# Reading a nanobody's interface with an HNH endonuclease

The target, a bacterial HNH endonuclease or possibly one domain of it: MAMARHKSRRDFLTGEDFLKAEREKARKLRQTKWWRRKCASGICYYCGRKFKPSELTMDHLIPLAQGGKSVRENLVPACKECNNKKKYLMPWEWDEYLARLKGGTNES

The starting binder, a nanobody: QVQLQESGGGLVQPGGSLRLSCAASGDVSSILGMGWYRQSPGKQRELVATIMSDGSAGHVYSVKGRFTISRENAKNAWYLQMNSLKPEDTGVYYCHAVLRSGRHSWGQGTQVTVSS

In silico complex, binder last:
């Protein structure tokens, strides 16, 4: 991963100890009734499309690499497509993606 | 939705200080967390600091001990206190919000120039 220049490793003071602890919290939360219920409808938080509950991933609204914590208010079920888009789109492209989803998924 | 407006940038000598402010308006209750990014000429925008709604904050290593992100809850305002400024801190600084919807909101940017 030389070409990544390890932007994904972050120069954040949260460091590897923080990331390891928060990933462990997320892993434990995935095993709870709370998370199972949050996925039960099968609804992706971002696009609103329906999937099998097992196809939904746990997404951090504010990523761990940016100091986000594994707490319930920061955790949403997301389909693989939305999770991937969030990871790779520029922030303004992400907003455009979400706006396009309103035409097919948002309640008004 | 949420609109962000930065202020406080300017020209400062190495070793000097600046305090950047970010005022939020609109649906401010939807803000889950805030951050500051910066962009040097010809480079990509990079994260500087974040603060969660619970007050927990993080800073990138290059600014540790020099920059402090903070929030003034009563005013829907966020700050970046920048001390011991270096020429490499020069750039456009952007206030950034992550909303509970997962959307991001950005300010227009404020120029910080550290030069003798």
């Amino acid at each position: 991963m030389a070409m990544a220049r390890h932007k994904s490793r972050r120069d954040f003071l949260t460091g590897e100890d923080f990331l390891k602890a928060e990933r462990e919290k997320a892993r434990k939360l995935r095993q709870t009734k709370w998370w199972r219920r949050k996925c039960a409808s099968g609804i992706c938080y971002y696009c609103g499309r329906k999937f099998k509950p097992s196809e939904l991933t746990m997404d951090h609204l504010i990523p761990l690499a940016q100091g986000g914590k594994s707490v319930r208010e920061n955790l949403v079920p997301a389909c693989k497509e939305c999770n991937n888009k969030k990871k790779y789109l520029m922030p303004w492209e992400w907003d455009e993606y979400l706006a396009r989803l309103k035409g097919g998924t948002n309640e008004s | 939705q949420v609109q962000l407006q930065e202020s406080g940038g300017g020209l400062v000598q190495p070793g000097g200080s600046l305090r950047l402010s970010c005022a939020a308006s609109g649906d401010v209750s939807s803000i889950l967390g805030m951050g500051w990014y910066r962009q040097s000429p010809g480079k990509q925008r990079e994260l500087v600091a974040t603060i969660m709604s619970d007050g927990s904050a993080g800073h990138v290593y290059s600014v540790k001990g020099r920059f402090t992100i903070s929030r003034e809850n009563a005013k829907n305002a966020w700050y970046l206190q920048m001390n011991s400024l270096k020429p490499e801190d020069t750039g456009v600084y952007y206030c950034h919000a992550v909303l509970r919807s997962g959307r991001h909101s950005w300010g227009q940017g404020t120029q910080v120039t550290v030069s003798s």

The site combines target loops (Y45, Y46, the stretch from L61 to K69, and M90) with helical residues, including E73, N74, P91, W94, D95 and L98. Numbering runs sequentially along each chain, without an antibody scheme. Every structure and outcome here is a computed prediction, untested by experiment.

Each round makes replacements in the running best, initially the starting binder, and is compared with it.

## Round 1

What happens to predicted binding if we go with S101Y?

Prediction: It gets weaker.

Serine 101, in CDR3, only grazes target Y45, Y46 and L98. Tyrosine packs against Y45 and makes a backbone hydrogen bond to it, but binder L32 loses target E73 and N74, and binder V60 loses target F12. The local gain seems to cost contacts elsewhere.

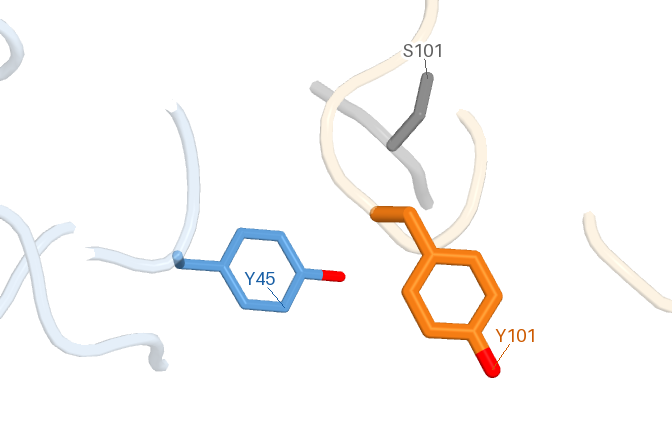
S101Y beside target Y45, with the old side chain gray, the new one orange and target residues blue. Here and below, any dashes link polar atoms that lie close in one sampled model; some don't hold up in repeat predictions, and the text doesn't count them.

## Round 2

Which label fits G33R with D54F: beneficial, detrimental or neutral?

Prediction: Strongly detrimental.

G33 in CDR1 lies lightly against target I62, and D54 in CDR2 against target K69. With both enlarged, the binder has no reliable placement. Crowding is plausible, but we cannot say at which position.

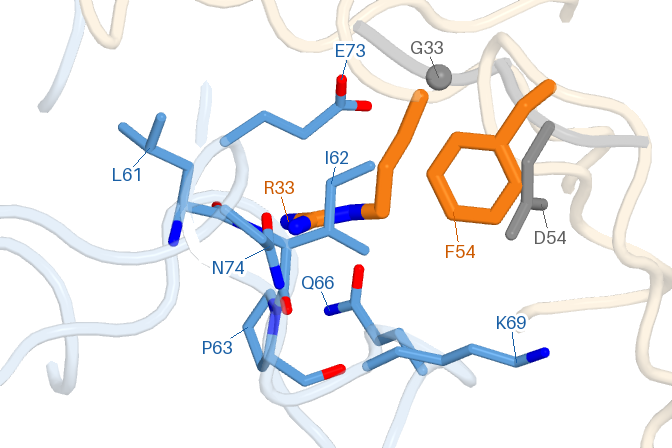
G33R and D54F laid onto the earlier design's pose, near target I62, Q66, K69 and E73.

## Round 3

How would you rate T50N as a modification?

Prediction: Beneficial, most likely.

In CDR2, asparagine does what threonine did, resting on target F12 and hydrogen bonding to the backbone of target Q66. The contacts do not explain the gain. N50 enters the running best.

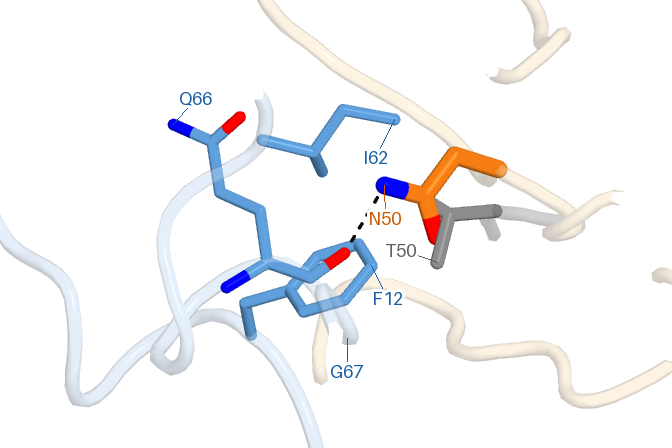
T50N with target F12, I62, Q66 and G67.

## Round 4

Does predicted binding get worse or better with G102F?

Prediction: Much worse, most likely.

G102 in CDR3 makes a backbone hydrogen bond to target W94. With phenylalanine, no dependable pose emerges. Glycine fits tight spaces and allows unusual backbone angles, and this loop may need either property.

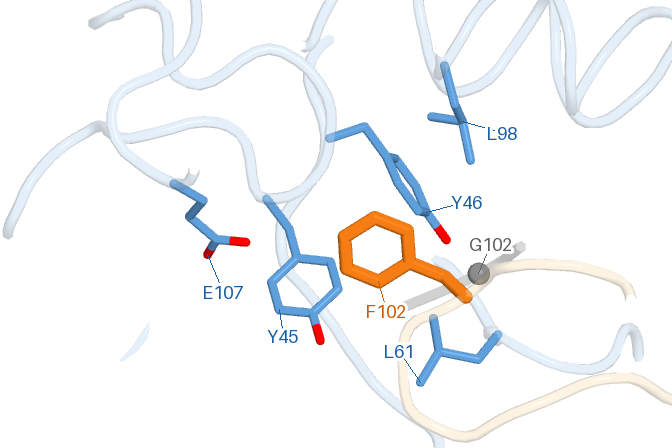
G102F among target Y45, Y46, L61 and L98.

## Round 5

True or false: L32Y with H104D boosts predicted affinity?

Prediction: False; it falls sharply.

In CDR1, tyrosine keeps leucine's contacts with target I62, E73 and N74 but loses L61. In CDR3, histidine's packing and backbone hydrogen bond with target D95 dwindle to a light touch, although binder R103 now meets D95. Two neighboring aspartates may repel, but either replacement could be responsible.

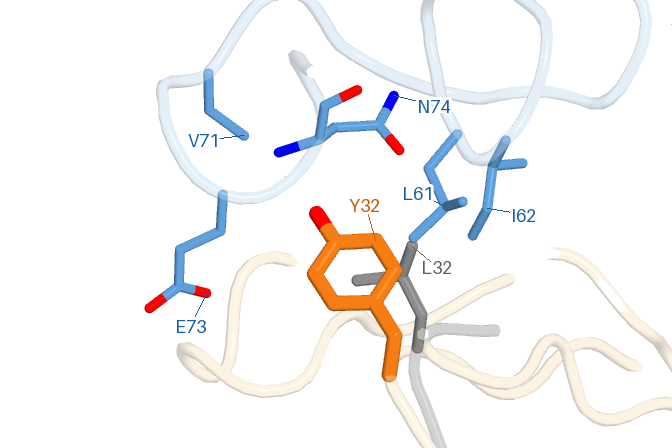
L32Y with target L61, I62, E73 and N74.

## Round 6

What becomes of predicted binding with V98W and R100Y?

Prediction: It improves.

Both sit in CDR3. Tryptophan keeps valine's contact with target I62 and extends its broad ring to Q66. Tyrosine trades arginine's salt bridge with target E73 for a hydrogen bond and packing, preserving the backbone bond to target Y45. Binder L32 loses target N74, but the added aromatic surface may outweigh that. The pair shares the credit and joins N50 in the running best.

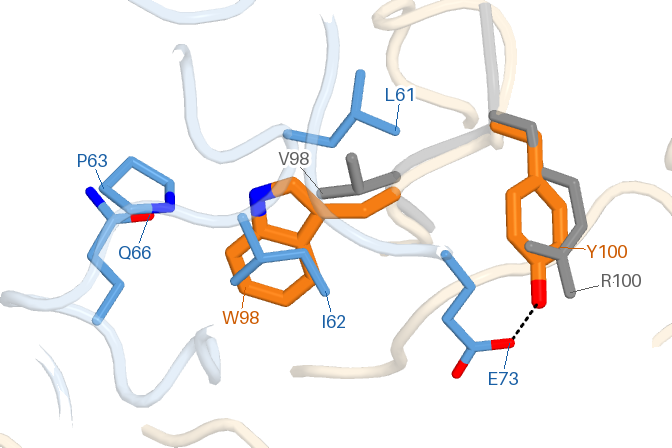
V98W and R100Y with target I62, P63, Q66 and E73.

## Round 7

Is D54T with G58N beneficial, detrimental or neutral?

Prediction: Detrimental.

In the running best, D54 packs on target K69 and forms a salt bridge with it. Neutral threonine loses both and just brushes target E73. Also in CDR2, G58 skims target F12 and L13, whereas asparagine packs on target G67 and hydrogen bonds to its backbone. That apparently cannot cover the losses, which include binder L47's packing on F12 and binder Y100's on E73.

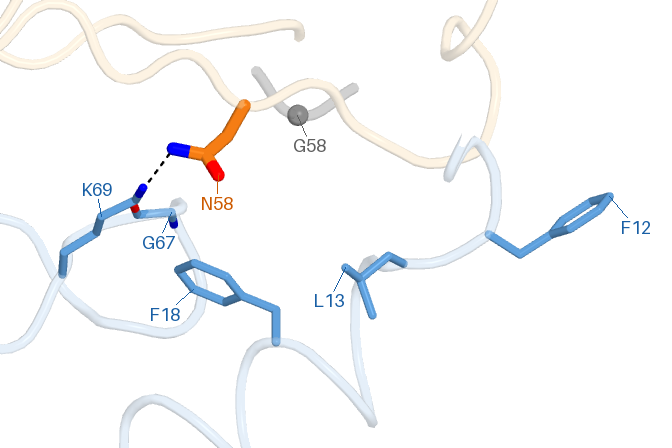
G58N near target F12, L13, G67 and K69.

## Round 8

How do you rate G58R together with G102R?

Prediction: Very harmful, most likely.

Two glycines, one near target F12 and L13 and one bonded to target W94, become long, charged residues, and the pose turns uncertain. Round 4 makes position 102 a suspect, without clearing position 58.

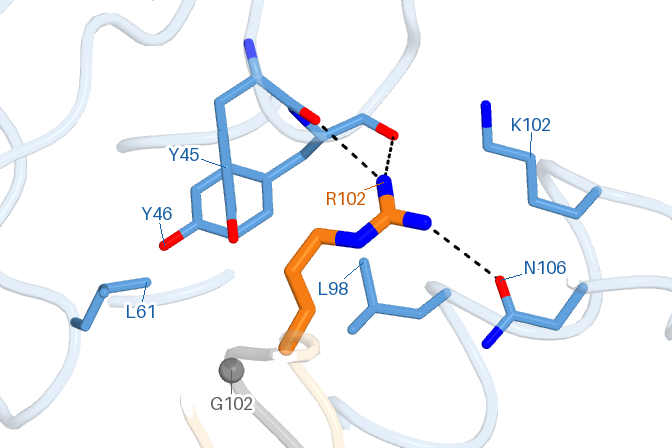
G102R near target Y45, Y46, L98 and K102.

## Round 9

Would D54S with H104N make predicted binding worse or better?

Prediction: Worse, most likely.

Serine gives up the salt bridge to target K69 and hardly reaches target E73. Asparagine keeps histidine's contact with target P91 and backbone bond to target D95, but stops packing on D95. Binder Y37 and S56 gain hydrogen bonds to target Q66 and K69, respectively, while binder Y100 lets go of E73. The new bonds seem insufficient compensation.

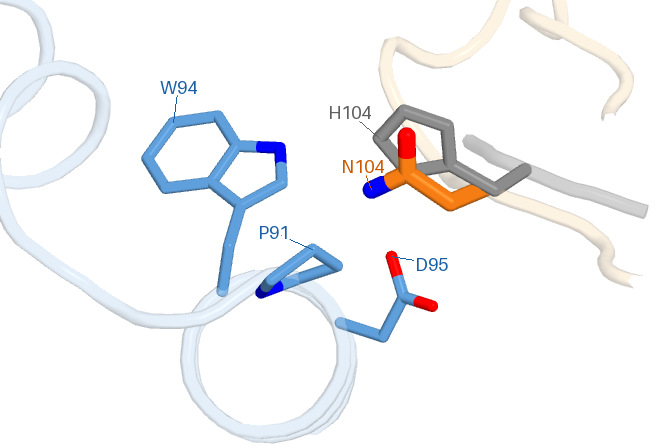
H104N with target P91, W94 and D95.

## Round 10

True or false: L32D with S101R raises predicted affinity?

Prediction: False; it drops steeply.

L32 packs on target L61, I62 and E73, while S101 skims target Y45, Y46 and L98. The variant cannot be placed with confidence. Both charges would enter largely nonpolar surroundings, with aspartate also facing acidic E73, so either could be costly.

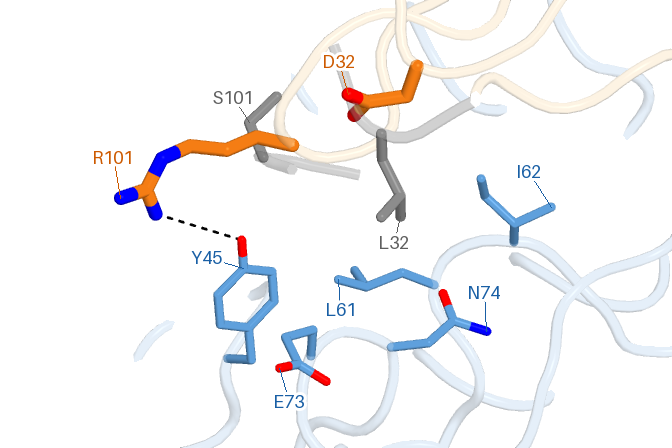
L32D and S101R near target Y45, L61, I62 and E73.

## Round 11

Where does predicted binding go with M52I and S101Y?

Prediction: It gets much weaker.

In CDR2, isoleucine keeps methionine's contact with target I62 but exchanges G67 for K69. Y101 again packs and bonds with target Y45, and binder S56 and W98 gain contacts. However, binder Y100 loses its bonds to Y45 and target E73, and binder L32 also loses E73. This echoes round 1, though isoleucine may contribute.

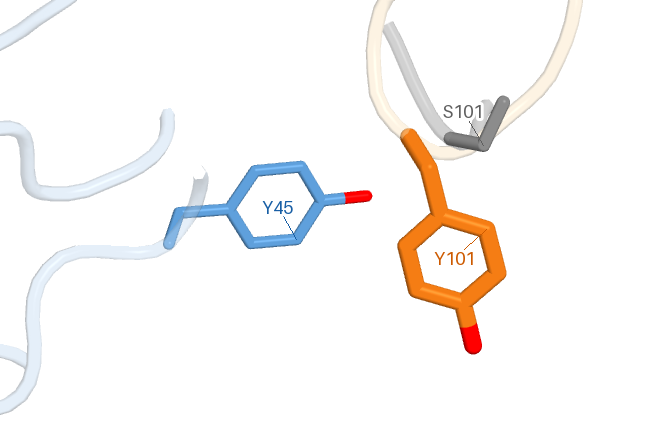
S101Y next to target Y45.

## Round 12

Which label suits N50T with G58F: beneficial, detrimental or neutral?

Prediction: Beneficial.

The restored threonine keeps the bond to target Q66's backbone but leaves target F12. Phenylalanine packs on target Q66 and G67, which glycine did not, and binder W98 gains target P63. Binder L47, D54 and Y100 shed packing on target F12, K69 and E73, respectively. Fuller coverage of the Q66 loop may explain the gain, although neither replacement is isolated. The running best now carries T50, F58, W98 and Y100.

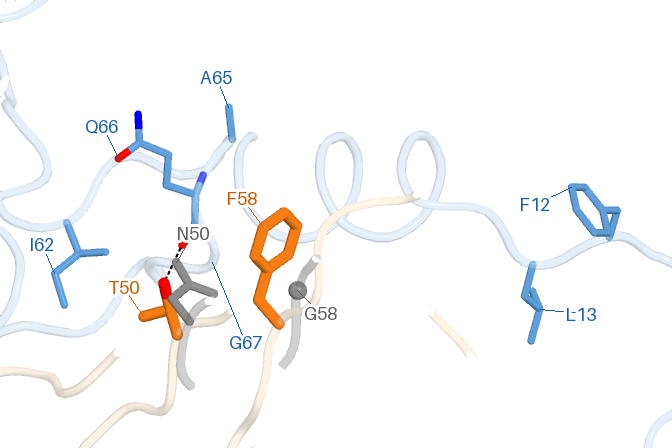
N50T and G58F with target F12, I62, Q66 and G67.

## Round 13

What rating would you give S56H with Y100D?

Prediction: Harmful, most likely.

In CDR2, serine barely meets target K69, whereas histidine packs on it and on target F18. Aspartate retains the backbone bond to target Y45 but loses tyrosine's hydrogen bond to target E73. An acid is a poor partner for glutamate, which may outweigh the added packing.

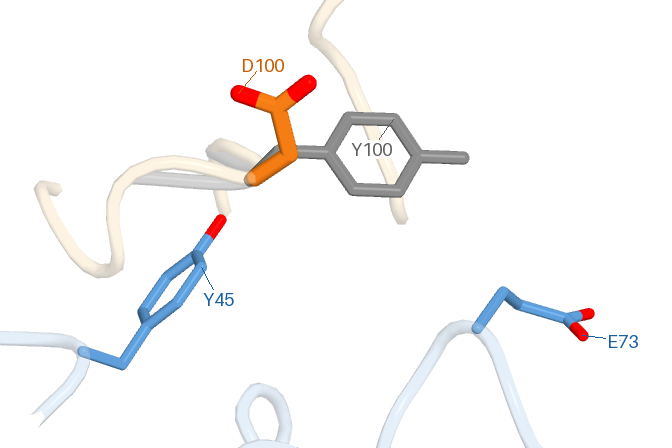
Y100D with target Y45 and E73.

## Round 14

Is predicted binding worse or better with L32P and Y100R?

Prediction: Worse, most likely.

Proline only grazes target L61 and I62 and loses E73, all of which leucine packed against. Arginine keeps the backbone bond to target Y45, but neither preserves tyrosine's bond to E73 nor recovers its earlier salt bridge. Binder W98 also leaves target P63. A complementary charge offers no guarantee of a contact.

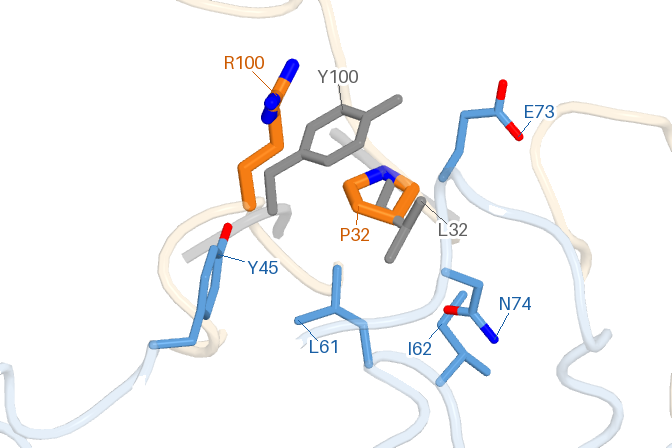
L32P and Y100R with target Y45, L61, I62 and E73.

## Round 15

True or false: D54Y with G102N strengthens predicted binding?

Prediction: False; it weakens greatly.

Tyrosine removes the charge that pairs with target K69, and asparagine replaces the glycine bonded to target W94. No trustworthy pose results, so the contacts cannot separate their effects.

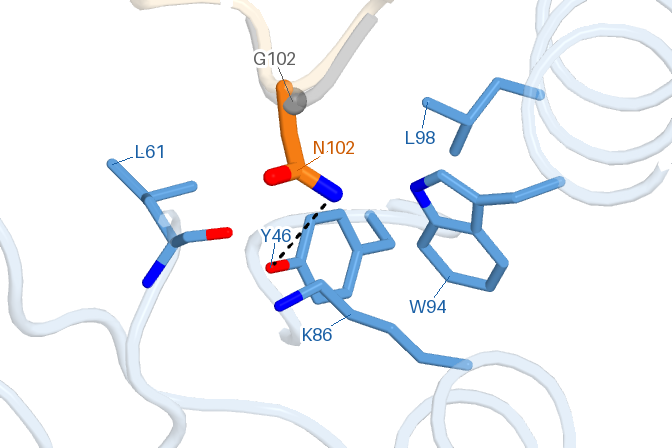
G102N among target Y46, L61, W94 and L98.

## Round 16

What do T50Q and G102Q do to predicted binding?

Prediction: They weaken it greatly.

Glutamine replaces both the threonine bonded to target Q66 and the glycine bonded to target W94, and the placement is again unreliable. Aromatic, charged and polar residues at 102 all share this result, suggesting a need for glycine itself, though only G102F is tested alone.

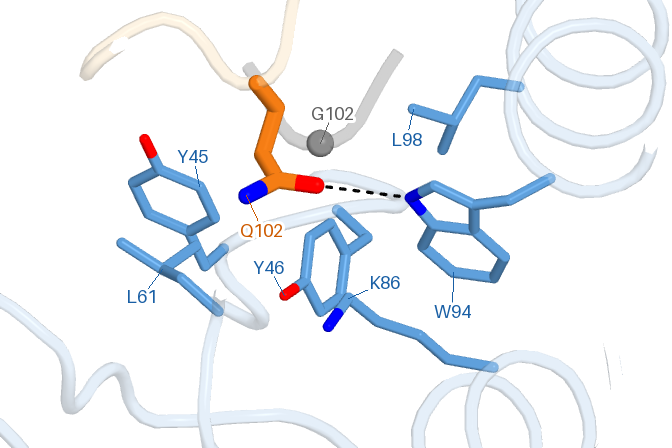
G102Q among target Y45, Y46, W94 and L98.

## Round 17

Would you call L32E with S101L beneficial, detrimental or neutral?

Prediction: Strongly detrimental.

Glutamate gives up leucine's packing, leaving faint contact with target L61 and I62. L101 improves locally on serine, packing on target Y45 and making backbone bonds to Y45 and W94. Binder Y37, S56 and F58 find new partners, but binder Y37, R45 and M52 lose target P91, W92 and I62, respectively. The lost hydrophobic packing probably matters more.

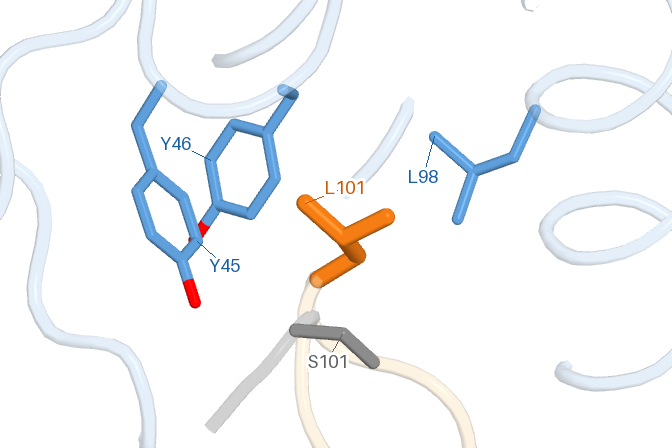
S101L with target Y45, Y46 and L98.

## Round 18

How does F58Y with H104R rate?

Prediction: Very harmful, most likely.

Tyrosine adds a hydroxyl to the ring lying on target Q66 and G67. Arginine replaces the histidine fitted against target P91 and D95. Although arginine could pair with D95, no convincing pose emerges, and the cause remains unresolved.

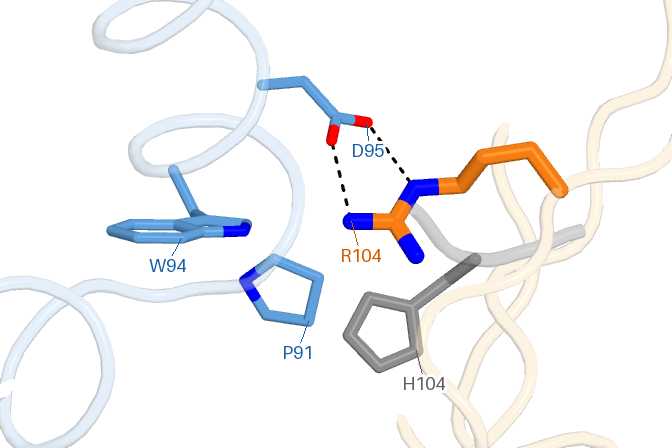
H104R with target P91, W94 and D95.

## What this target wants

The overall best, from round 12, is: QVQLQESGGGLVQPGGSLRLSCAASGDVSSILGMGWYRQSPGKQRELVATIMSDGSAFHVYSVKGRFTISRENAKNAWYLQMNSLKPEDTGVYYCHAWLYSGRHSWGQGTQVTVSS

It differs from the start by G58F, V98W and R100Y. Its predicted binding is far better, and its interface is modelled with confidence.

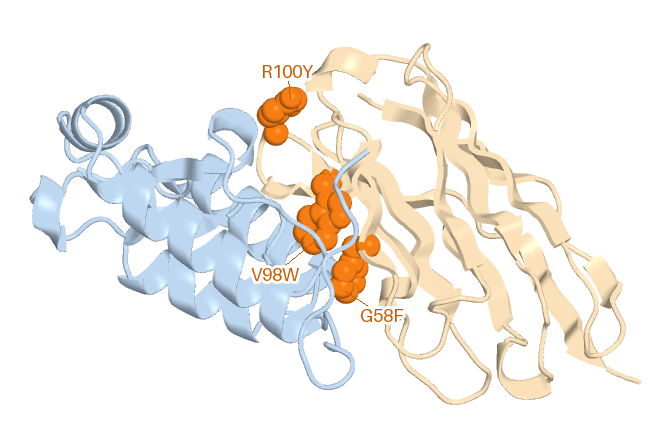
The final complex, with the target pale blue, the binder pale orange and side chains that differ from the start as orange spheres.

The predictions favor nonpolar coverage of the target's L61 to G67 loop by binder L32, M52, F58 and W98. Around it, they favor a short polar residue at 50 (threonine or asparagine) for target Q66's backbone, aspartate at 54 for target K69, and tyrosine at 100 for target E73, which binder S53 also hydrogen bonds.

Along CDR3, they favor small serine at 101, glycine at 102 and histidine at 104. The backbones of binder Y100, G102 and H104 bond to target Y45, W94 and D95, respectively. Binder R103 rests on target L98, while framework Y37, R45 and W106 cover target P91 and W92.

The predictions argue against any side chain at 102, bulk at 101, acids at 32, 100 or 104, and losing the charge at 54. The evidence is most direct for 101 and 102, since the other warnings rest on paired replacements. Throughout, they favor new contacts that leave the main existing ones in place.